Editing an antibody Fv against OIG-4

The target was the immunoglobulin domain-containing protein OIG-4 of Caenorhabditis elegans.

Target sequence: RGGRRGGKGKGKSNLQFAQVAEFSLVQTVLSDNRSAQIITGSHFSQTYRLGYKLLIICKARGDPRPTIKWYKEGAEIQPKASIHYYEKPIENDTIWSKLEVDPATMGDQGVYACVANNPHGVMAKNFKAEYTY

Starting Fv, with heavy (HC) and light (LC) chains each numbered sequentially: VH: QVQLQQSGPRLVRPSQTLSLTCAISGDSIARRLSELSWIRQSPSRGLEWLGRTFPLLPGGNKYAVSVESRITVNPDTSRNQFTLQLNSVTPEDTALYYCARKVLDAVSGGDKHYWGQGTLVTVSS VL: QSALTQPASVSGSPGQSITISCTGTSSNIGGGNPVHWYQQHPDKAPKVLLYEVNKRPSGVSSRFSGSKSGNTASLTISGLQAEDQADYHCQSLTDSARYVFGGGTKLTVL

The predicted pose of the binder on its target:
């Protein structure tokens, strides 16, 4: 929603392309072996078709088992009819989480993050979602 | 205990840059998911959210529309602090400025909220 | 002009319940966005009273409760006490990931 109010011809370049192109520079805080760590996740570049699903996956490990929360453009994603969350604990120390946006619209473009957190640390992984026709 | 300690000038001349610092003691902002914010308060406008930075999240910097052309909020995790920079100030920027930190605690106890003591800044010639 | 509308003042007697409203639009409160409430005593920084509509931080009395319906959030204070005399501010996240405050409400305990 908010991204489409930014003006005419709003494409991928309106966001200061150099600032977004550094997606692989996601910083993490690793304090010890027990800290929450994201061990797998969807590819950084997430392409979706308008009206279809946008699916992003994140898997984290830590002791105690981390929690995962999903963010878009620095704000925690709020519940609504098109947004579904799925999670599955794995063993004693691992959690798998999927964010599903269905149907995905032009306003769902942007930078998403999953954030894994436990008492010993926090780690985030970022994803750039862009639509195609 | 976690404390937010503000520092910066109390008097700034019109057209200059207002710079304030918020130092955090008792916890590391690099180790927790922290939303770091500046808020100001004046009799005429009440509380005004100015902006925030979210150091671990790209796109985590957001600013109030009213000031977004003049404001920057910068974290400095190595010094465990964050700053407000407000350019081209006018007397309308006279206010009591607060820094605030929200630590997201996804495991227990909910979110933790901390506010600085406030810094009264006067913009006057 | 505040983006969220609060009554300028409310009053009540000790032991009564009072409600402070905070009305926004479909792009903030009505858009399913979080609402926060702050209590501010004279010459003090605001203190988070409720966050995400109805969550109480540790140390906040259960006399404070929150709700939201449509474009309006409400703070209810039950069992009103003299120490509740303060300013109360609402704040909402907006659809553009920015925050806006209400104009504030002065509560007088009679």
């Amino acid at each position: 929603r908010g991204g489409r109010r930014g003006g005419k011809g709003k494409g991928k370049s309106n966001l200061q392309f150099a600032q977004v192109a550094e997606f692989s520079l996601v910083q993490t805080v690793l304090s010890d072996n027990r800290s929450a760590q994201i061990i797998t996740g969807s590819h950084f570049s997430q392409t979706y078709r308008l009206g279809y699903k946008l699916l992003i996956i994140c898997k984290a490990r830590g002791d105690p088992r981390p929690t995962i929360k999903w963010y878009k453009e620095g704000a925690e994603i709020q519940p609504k009819a098109s947004i579904h969350y799925y999670e599955k604990p794995i063993e004693n120390d691992t959690i798998w989480s999927k964010l599903e946006v269905d149907p995905a619209t032009m306003g769902d473009q942007g930078v998403y993050a999953c954030v894994a957190n436990n008492p010993h640390g926090v780690m985030a992984k970022n994803f750039k979602a862009e639509y195609t026709y | 205990q976690v404390q937010l300690q503000q520092s910066g000038p109390r008097l700034v001349r019109p057209s200059q840059t207002l710079s304030l610092t918020c130092a955090i003691s008792g916890d590391s902002i690099a180790r927790r998911l922290s939303e770091l914010s500046w808020i100001r308060q004046s009799p005429s406008r009440g509380l005004e959210w100015l902006g925030r930075t979210f150091p671990l999240l790209p796109g985590g910097n957001k600013y109030a529309v009213s000031v977004e052309s003049r404001i920057t909020v910068n974290p400095d995790t190595s010094r465990n602090q964050f700053t407000l920079q407000l350019n081209s100030v006018t007397p309308e920027d006279t206010a009591l400025y607060y820094c605030a930190r929200k630590v997201l605690d996804a495991v227990s106890g909910g979110d933790k909220h901390y506010w600085g003591q406030g810094t009264l800044v006067t913009v006057s010639s | 002009q505040s983006a969220l509308t609060q009554p300028a003042s409310v009053s009540g007697s000790p032991g009564q319940s009072i409600t402070i409203s905070c009305t926004g639009t479909s792009s903030n409160i009505g858009g399913g966005n979080p609402v926060h409430w702050y209590q501010q005593h004279p010459d003090k920084a605001p203190k988070v009273l409720l966050y995400e509509v109805n969550k109480r931080p540790s140390g906040v009395s259960s006399r404070f409760s929150g709700s939201k319906s449509g474009n309006t959030a409400s703070l209810t204070i039950s069992g009103l006490q003299a120490e509740d005399q303060a300013d109360y501010h609402c704040q909402s996240l907006t659809d553009s990931a920015r925050y806006v405050f209400g104009g504030g409400t002065k509560l007088t305990v009679l």

All structures and binding effects described here were computed, not measured.

Trial 1 applied HC p.Pro58Phe + HC p.Ala106Gly to the starting design, the first template. HC Pro58 in CDR-H2 rested on target Val111 and Asn126, while HC Ala106 in CDR-H3 grazed target Thr67 and Asn117. The pair was predicted to improve binding and became the template. In a shifted pose, HC Phe58 lay against target Phe23, Ser24, Val26, Phe44 and Asn126, with a backbone hydrogen bond to the last. The larger ring probably buried more nonpolar surface, though its effect was not separated from the glycine's.

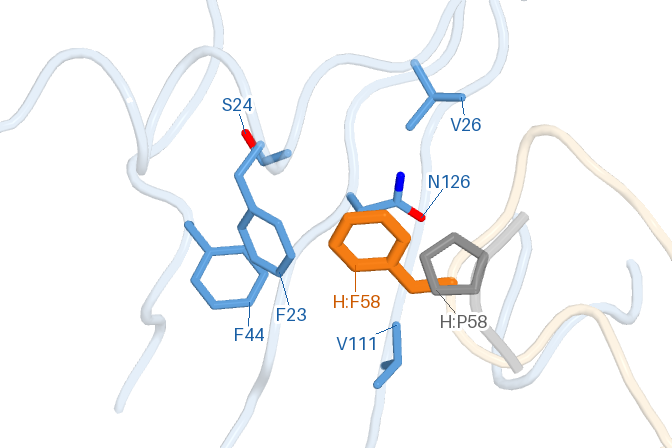
HC p.Pro58Phe, with the old side chain gray, the new one orange, and target residues including Phe23, Phe44 and Asn126 blue. Only one of the repeated predictions is pictured each time, with dashes for its possible hydrogen bonds; the text follows the consensus of the predictions, so the two can differ.

Trial 2 combined HC p.Leu56Thr + HC p.Phe58Leu + LC p.Asp95Tyr. HC Leu56 touched target Val26, Gln27 and Val122, HC Phe58 covered the target Phe23 patch, and LC Asp95 in CDR-L3 had no stable partner. The calculation disfavored the set. The binder moved, and HC Leu58 reached target Phe44 but not Phe23. New hydrogen bonds, from HC Thr56 to target Ser24 and LC Tyr95 to target Pro79, perhaps failed to repay the lost hydrophobic contact.

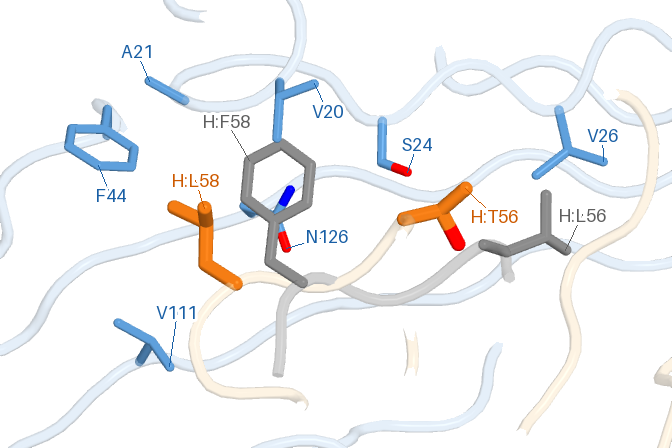
HC p.Phe58Leu + HC p.Leu56Thr with target Ser24, Val26, Phe44 and Asn126.

Trial 3 made HC p.Pro55Phe + HC p.Gly60Tyr in CDR-H2, where the old residues only brushed target Val26 and Gly74, respectively. The edits were predicted to be harmless but no real help, so the template stayed. HC Phe55 found no lasting contact, while HC Tyr60 met target Arg4, Val20 and Lys128. The pose shifted and HC Leu33 left target Val115, so gains and losses may have cancelled.

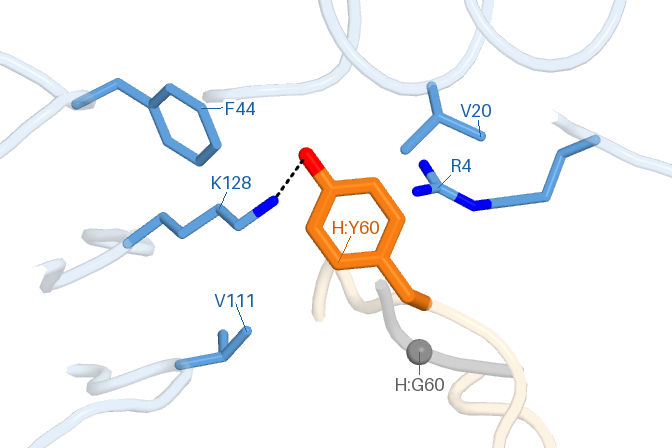
HC p.Gly60Tyr near target Arg4, Val20 and Lys128, with the old binder overlaid on the new pose.

Trial 4 tested HC p.Gly59Asp + LC p.Asn33Tyr + LC p.Pro34Ser. HC Gly59 skimmed target Glu73 and Gly74. In CDR-L1, LC Asn33 had no regular contact and LC Pro34 leaned on target Gln78. By the model, this variant was far less likely to bind. HC Asp59 sat near target Glu73, suggesting repulsion between like charges. LC Ser34 nearly lost target Gln78, although LC Tyr33 picked it up.

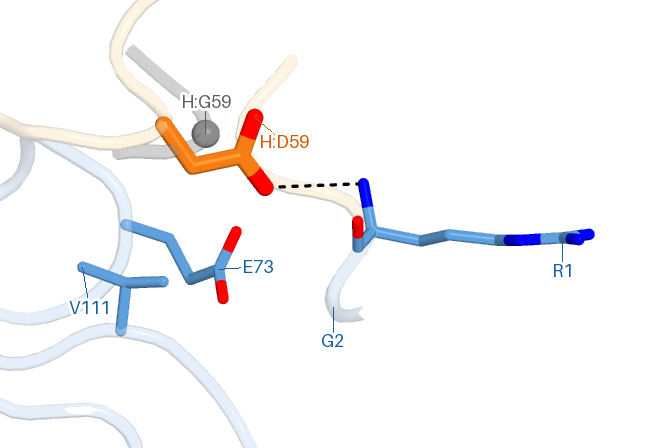
HC p.Gly59Asp near target Arg1, Glu73 and Val111, with the old binder superposed.

Trial 5 introduced HC p.Arg31Phe + HC p.Leu56Tyr + LC p.Asn33Tyr. HC Arg31 in CDR-H1 hydrogen-bonded to the backbone of target His120, HC Leu56 touched target Val26, Gln27 and Val122, and LC Asn33 was unengaged. Predicted binding hardly changed, and the template was kept. HC Phe31 lay along target Thr28 to Leu30, HC Tyr56 retained the backbone bond to target Asn126, and LC Tyr33 met target Gln78. The rings seemed to trade one set of contacts for another.

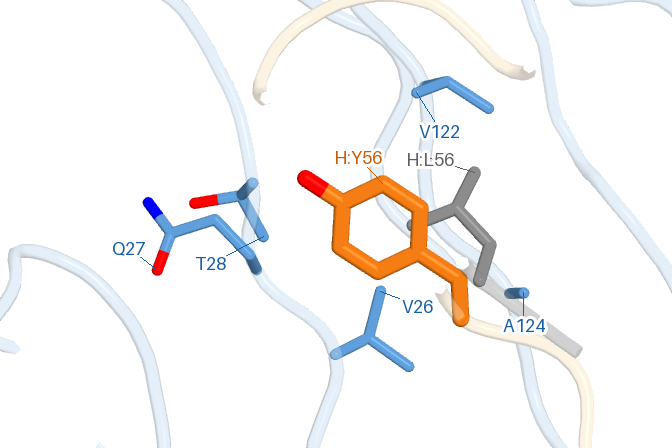
HC p.Leu56Tyr with target Val26, Gln27 and Val122.

Trial 6 was HC p.Arg52Ser + LC p.Gly32Ser. HC Arg52 in CDR-H2 hydrogen-bonded to the backbone of target Gly74, and LC Gly32 grazed target Gln78. The change was expected to hurt. LC Ser32 gained a hydrogen bond to the backbone of target Pro79, but HC Ser52 made no steady contact, probably being too short to reach the loop that arginine had held.

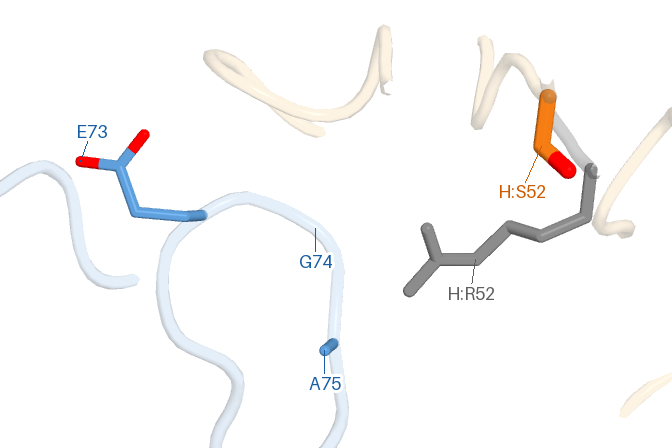
HC p.Arg52Ser with target Glu73, Gly74 and Ala75.

Trial 7 paired HC p.Gly59Trp + LC p.Pro34Tyr, replacing light contact with target Glu73 and Gly74 and packing against target Gln78, respectively. It was predicted to impair binding. HC Trp59 spread over target Tyr71, Gly74, Ala113 and Val115, and LC Tyr34 over target Glu76, Gln78 and Pro79. However, the binder shifted, parting HC Leu33 from target Val115 and HC Leu56 from target Val122. The added bulk may have displaced better-fitting contacts.

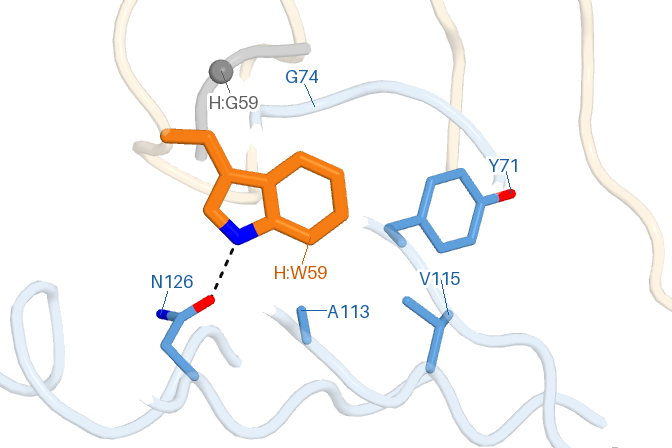
HC p.Gly59Trp with target Tyr71, Ala113, Val115 and Asn126.

Trial 8 made HC p.Phe58Ile + HC p.Gly106Ser. The phenylalanine's neighbors included target Phe23, Val26 and Phe44, while the glycine brushed target Thr67 and Asn117. The model rated the variant less likely to bind. HC Ser106 hydrogen-bonded to both of the glycine's neighbors, but HC Ile58 missed target Val26 and Phe44, and HC Leu56 lost its backbone bond to target Asn126. A smaller, branched side chain may have filled the patch less well.

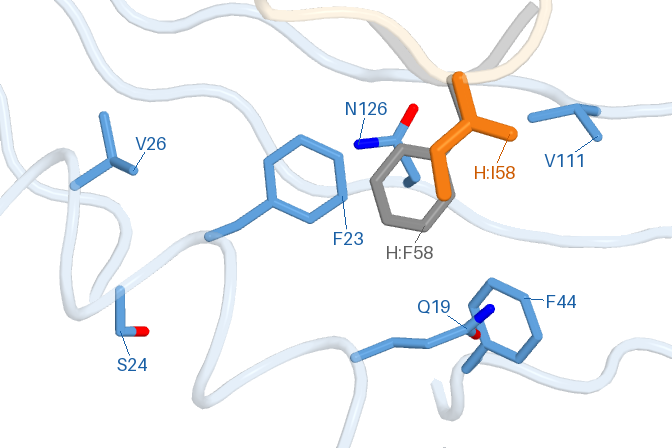
HC p.Phe58Ile with target Phe23, Phe44, Val111 and Asn126.

Trial 9 tested HC p.Leu57Tyr + HC p.Gly106Ser. HC Leu57 sat against target Tyr71 and Gly74, and HC Gly106 was just within reach of target Thr67 and Asn117. The pair was predicted to be harmful. In an altered pose, HC Tyr57 moved to target Val26, Ala113, Ala124 and Asn126, while the serine only grazed target Asn117. Leaving target Tyr71 was a plausible cost, although the serine, shared with trial 8, could also have contributed.

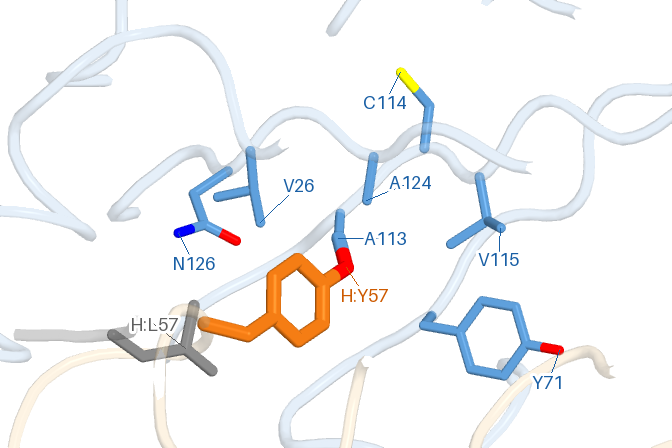
HC p.Leu57Tyr near target Tyr71, Ala113 and Ala124, with the old binder superposed.

Trial 10 combined HC p.Phe58Tyr + LC p.Thr94His. HC Phe58 contacted target Phe23 and Phe44, whereas LC Thr94 in CDR-L3 had no persistent partner. The edits were disfavored by the calculation. LC His94 stayed unengaged, but the pose changed and HC Tyr58 turned to target Arg4, Arg5, Val20 and Ala21. Its hydroxyl, which needs a polar partner, may have suited the nonpolar patch poorly.

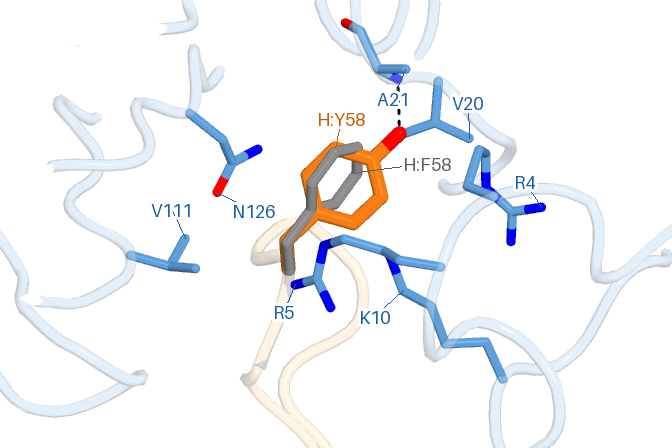
HC p.Phe58Tyr near target Arg4, Val20 and Ala21, with the old binder superposed.

Trial 11 introduced HC p.Arg31Tyr + HC p.Arg32Trp + HC p.Asp111Ile. HC Arg31 bonded to the backbone of target His120, HC Arg32 skimmed target Val122, and HC Asp111 in CDR-H3 skimmed target Lys69. Together the edits were expected to hurt badly. The binder could not be placed reliably, so no particular contact could explain the result.

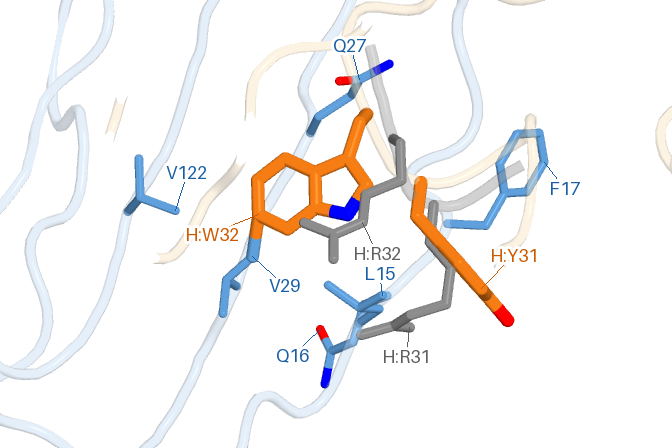
HC p.Arg31Tyr + HC p.Arg32Trp with target Phe17, Gln27 and Val122, the old binder overlaid on the new pose.

Trial 12 was HC p.Pro55His + LC p.Glu52Arg. HC Pro55 brushed target Val26, and LC Glu52 in CDR-L2 lay close to the similarly charged target Glu76. The pair was predicted to improve binding greatly and became the template. LC Arg52 formed a salt bridge with target Glu76, while HC His55 had no stable contact. Turning repulsion into attraction was the likeliest explanation, though neither edit was tried alone.

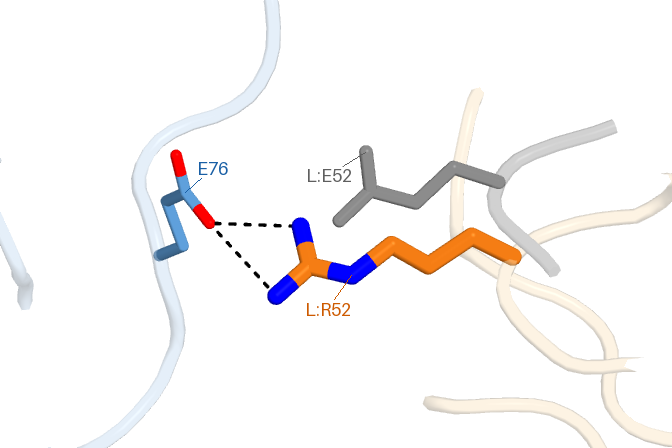
LC p.Glu52Arg with target Glu76.

Trial 13 made HC p.His55Pro + HC p.Gly109Asn + LC p.Gly31Asn, at three positions without steady target contact. The calculation strongly disfavored it, and the template stood. The new residues only grazed target Arg4, Lys69 and Lys80, respectively, and HC Leu56 lost its backbone bond to target Asn126. These contacts hardly explained so large an effect. The loops may have needed glycine's flexibility, or the histidine may have mattered indirectly.

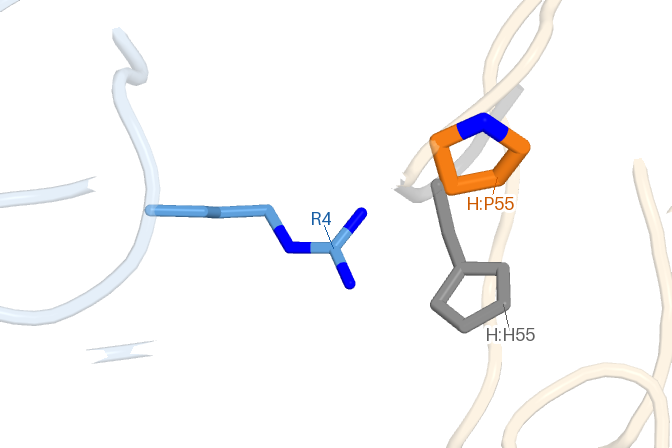
HC p.His55Pro near target Arg4, with the old binder superposed.

Trial 14 tested HC p.Asp111Tyr + LC p.Gly32Asn + LC p.Ala97Val. HC Asp111 had no lasting partner in this template, LC Gly32 brushed target Gln78, and LC Ala97 in CDR-L3 rested on target Glu73. The set was expected to help and was carried forward. HC Tyr111 hydrogen-bonded to target Tyr71 and Glu76, while both new LC residues made only glancing contact. The tyrosine's reach, and one less negative charge on this face, offered a likely but unisolated reason.

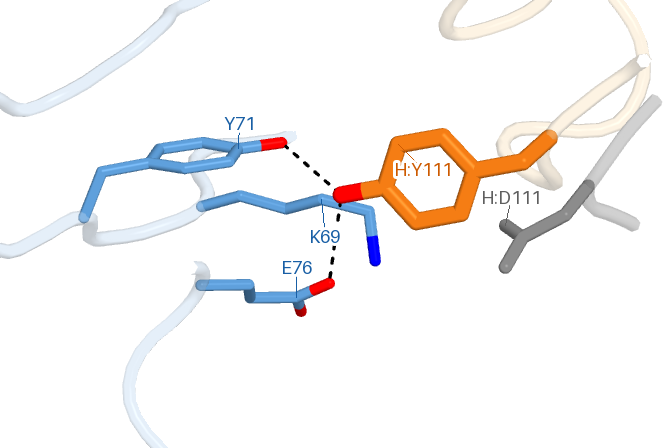
HC p.Asp111Tyr with target Lys69, Tyr71 and Glu76.

The best design carried HC p.Pro55His + HC p.Pro58Phe + HC p.Ala106Gly + HC p.Asp111Tyr + LC p.Gly32Asn + LC p.Glu52Arg + LC p.Ala97Val, from trials 1, 12 and 14. By the model it was far more likely to bind than the start, and its interface was predicted with confidence.

Final sequences: VH: QVQLQQSGPRLVRPSQTLSLTCAISGDSIARRLSELSWIRQSPSRGLEWLGRTFHLLFGGNKYAVSVESRITVNPDTSRNQFTLQLNSVTPEDTALYYCARKVLDGVSGGYKHYWGQGTLVTVSS VL: QSALTQPASVSGSPGQSITISCTGTSSNIGGNNPVHWYQQHPDKAPKVLLYRVNKRPSGVSSRFSGSKSGNTASLTISGLQAEDQADYHCQSLTDSVRYVFGGGTKLTVL

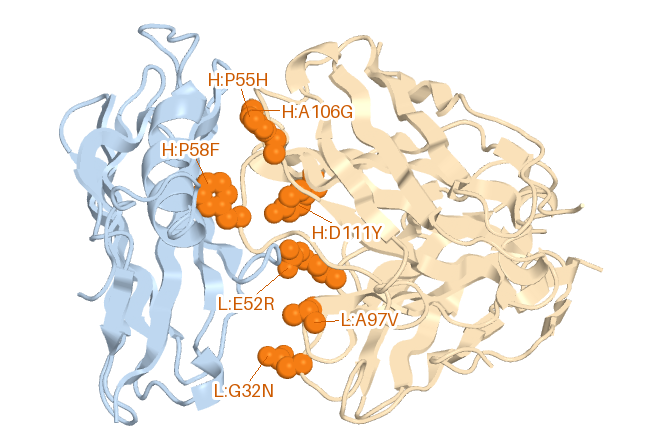
The final complex, with the target pale blue, the binder pale orange and side chains changed from the start as orange spheres.

The predictions favored a hydrophobic heavy-chain center: HC Phe58 on target Phe23, HC Leu33 and Leu57 on target Tyr71, and HC Leu56 on target Val122, with backbone bonds from HC Leu56 and Phe58 to target Asn126. They also favored positive charges and hydrogen-bond donors facing the target's acidic loop, namely LC Arg52 and HC Tyr111 at target Glu76, and HC Arg52 and framework HC Lys62 at target Glu73. HC Arg32 supplied hydrogen bonds along target Asn117 to Pro119, where HC Leu104 and Val107 added packing.

Since edits always came in groups, the cautions remained inferences. The predictions favored avoiding acidic residues near target Glu73 and Glu76, leucine, isoleucine or tyrosine at HC 58, a short side chain at HC 52, and replacement of HC Gly59, Gly106 or Gly109, or of LC Gly31 or Pro34. Preserving the hydrophobic center while matching the acidic loop fared better than adding bulk for the sake of new contacts.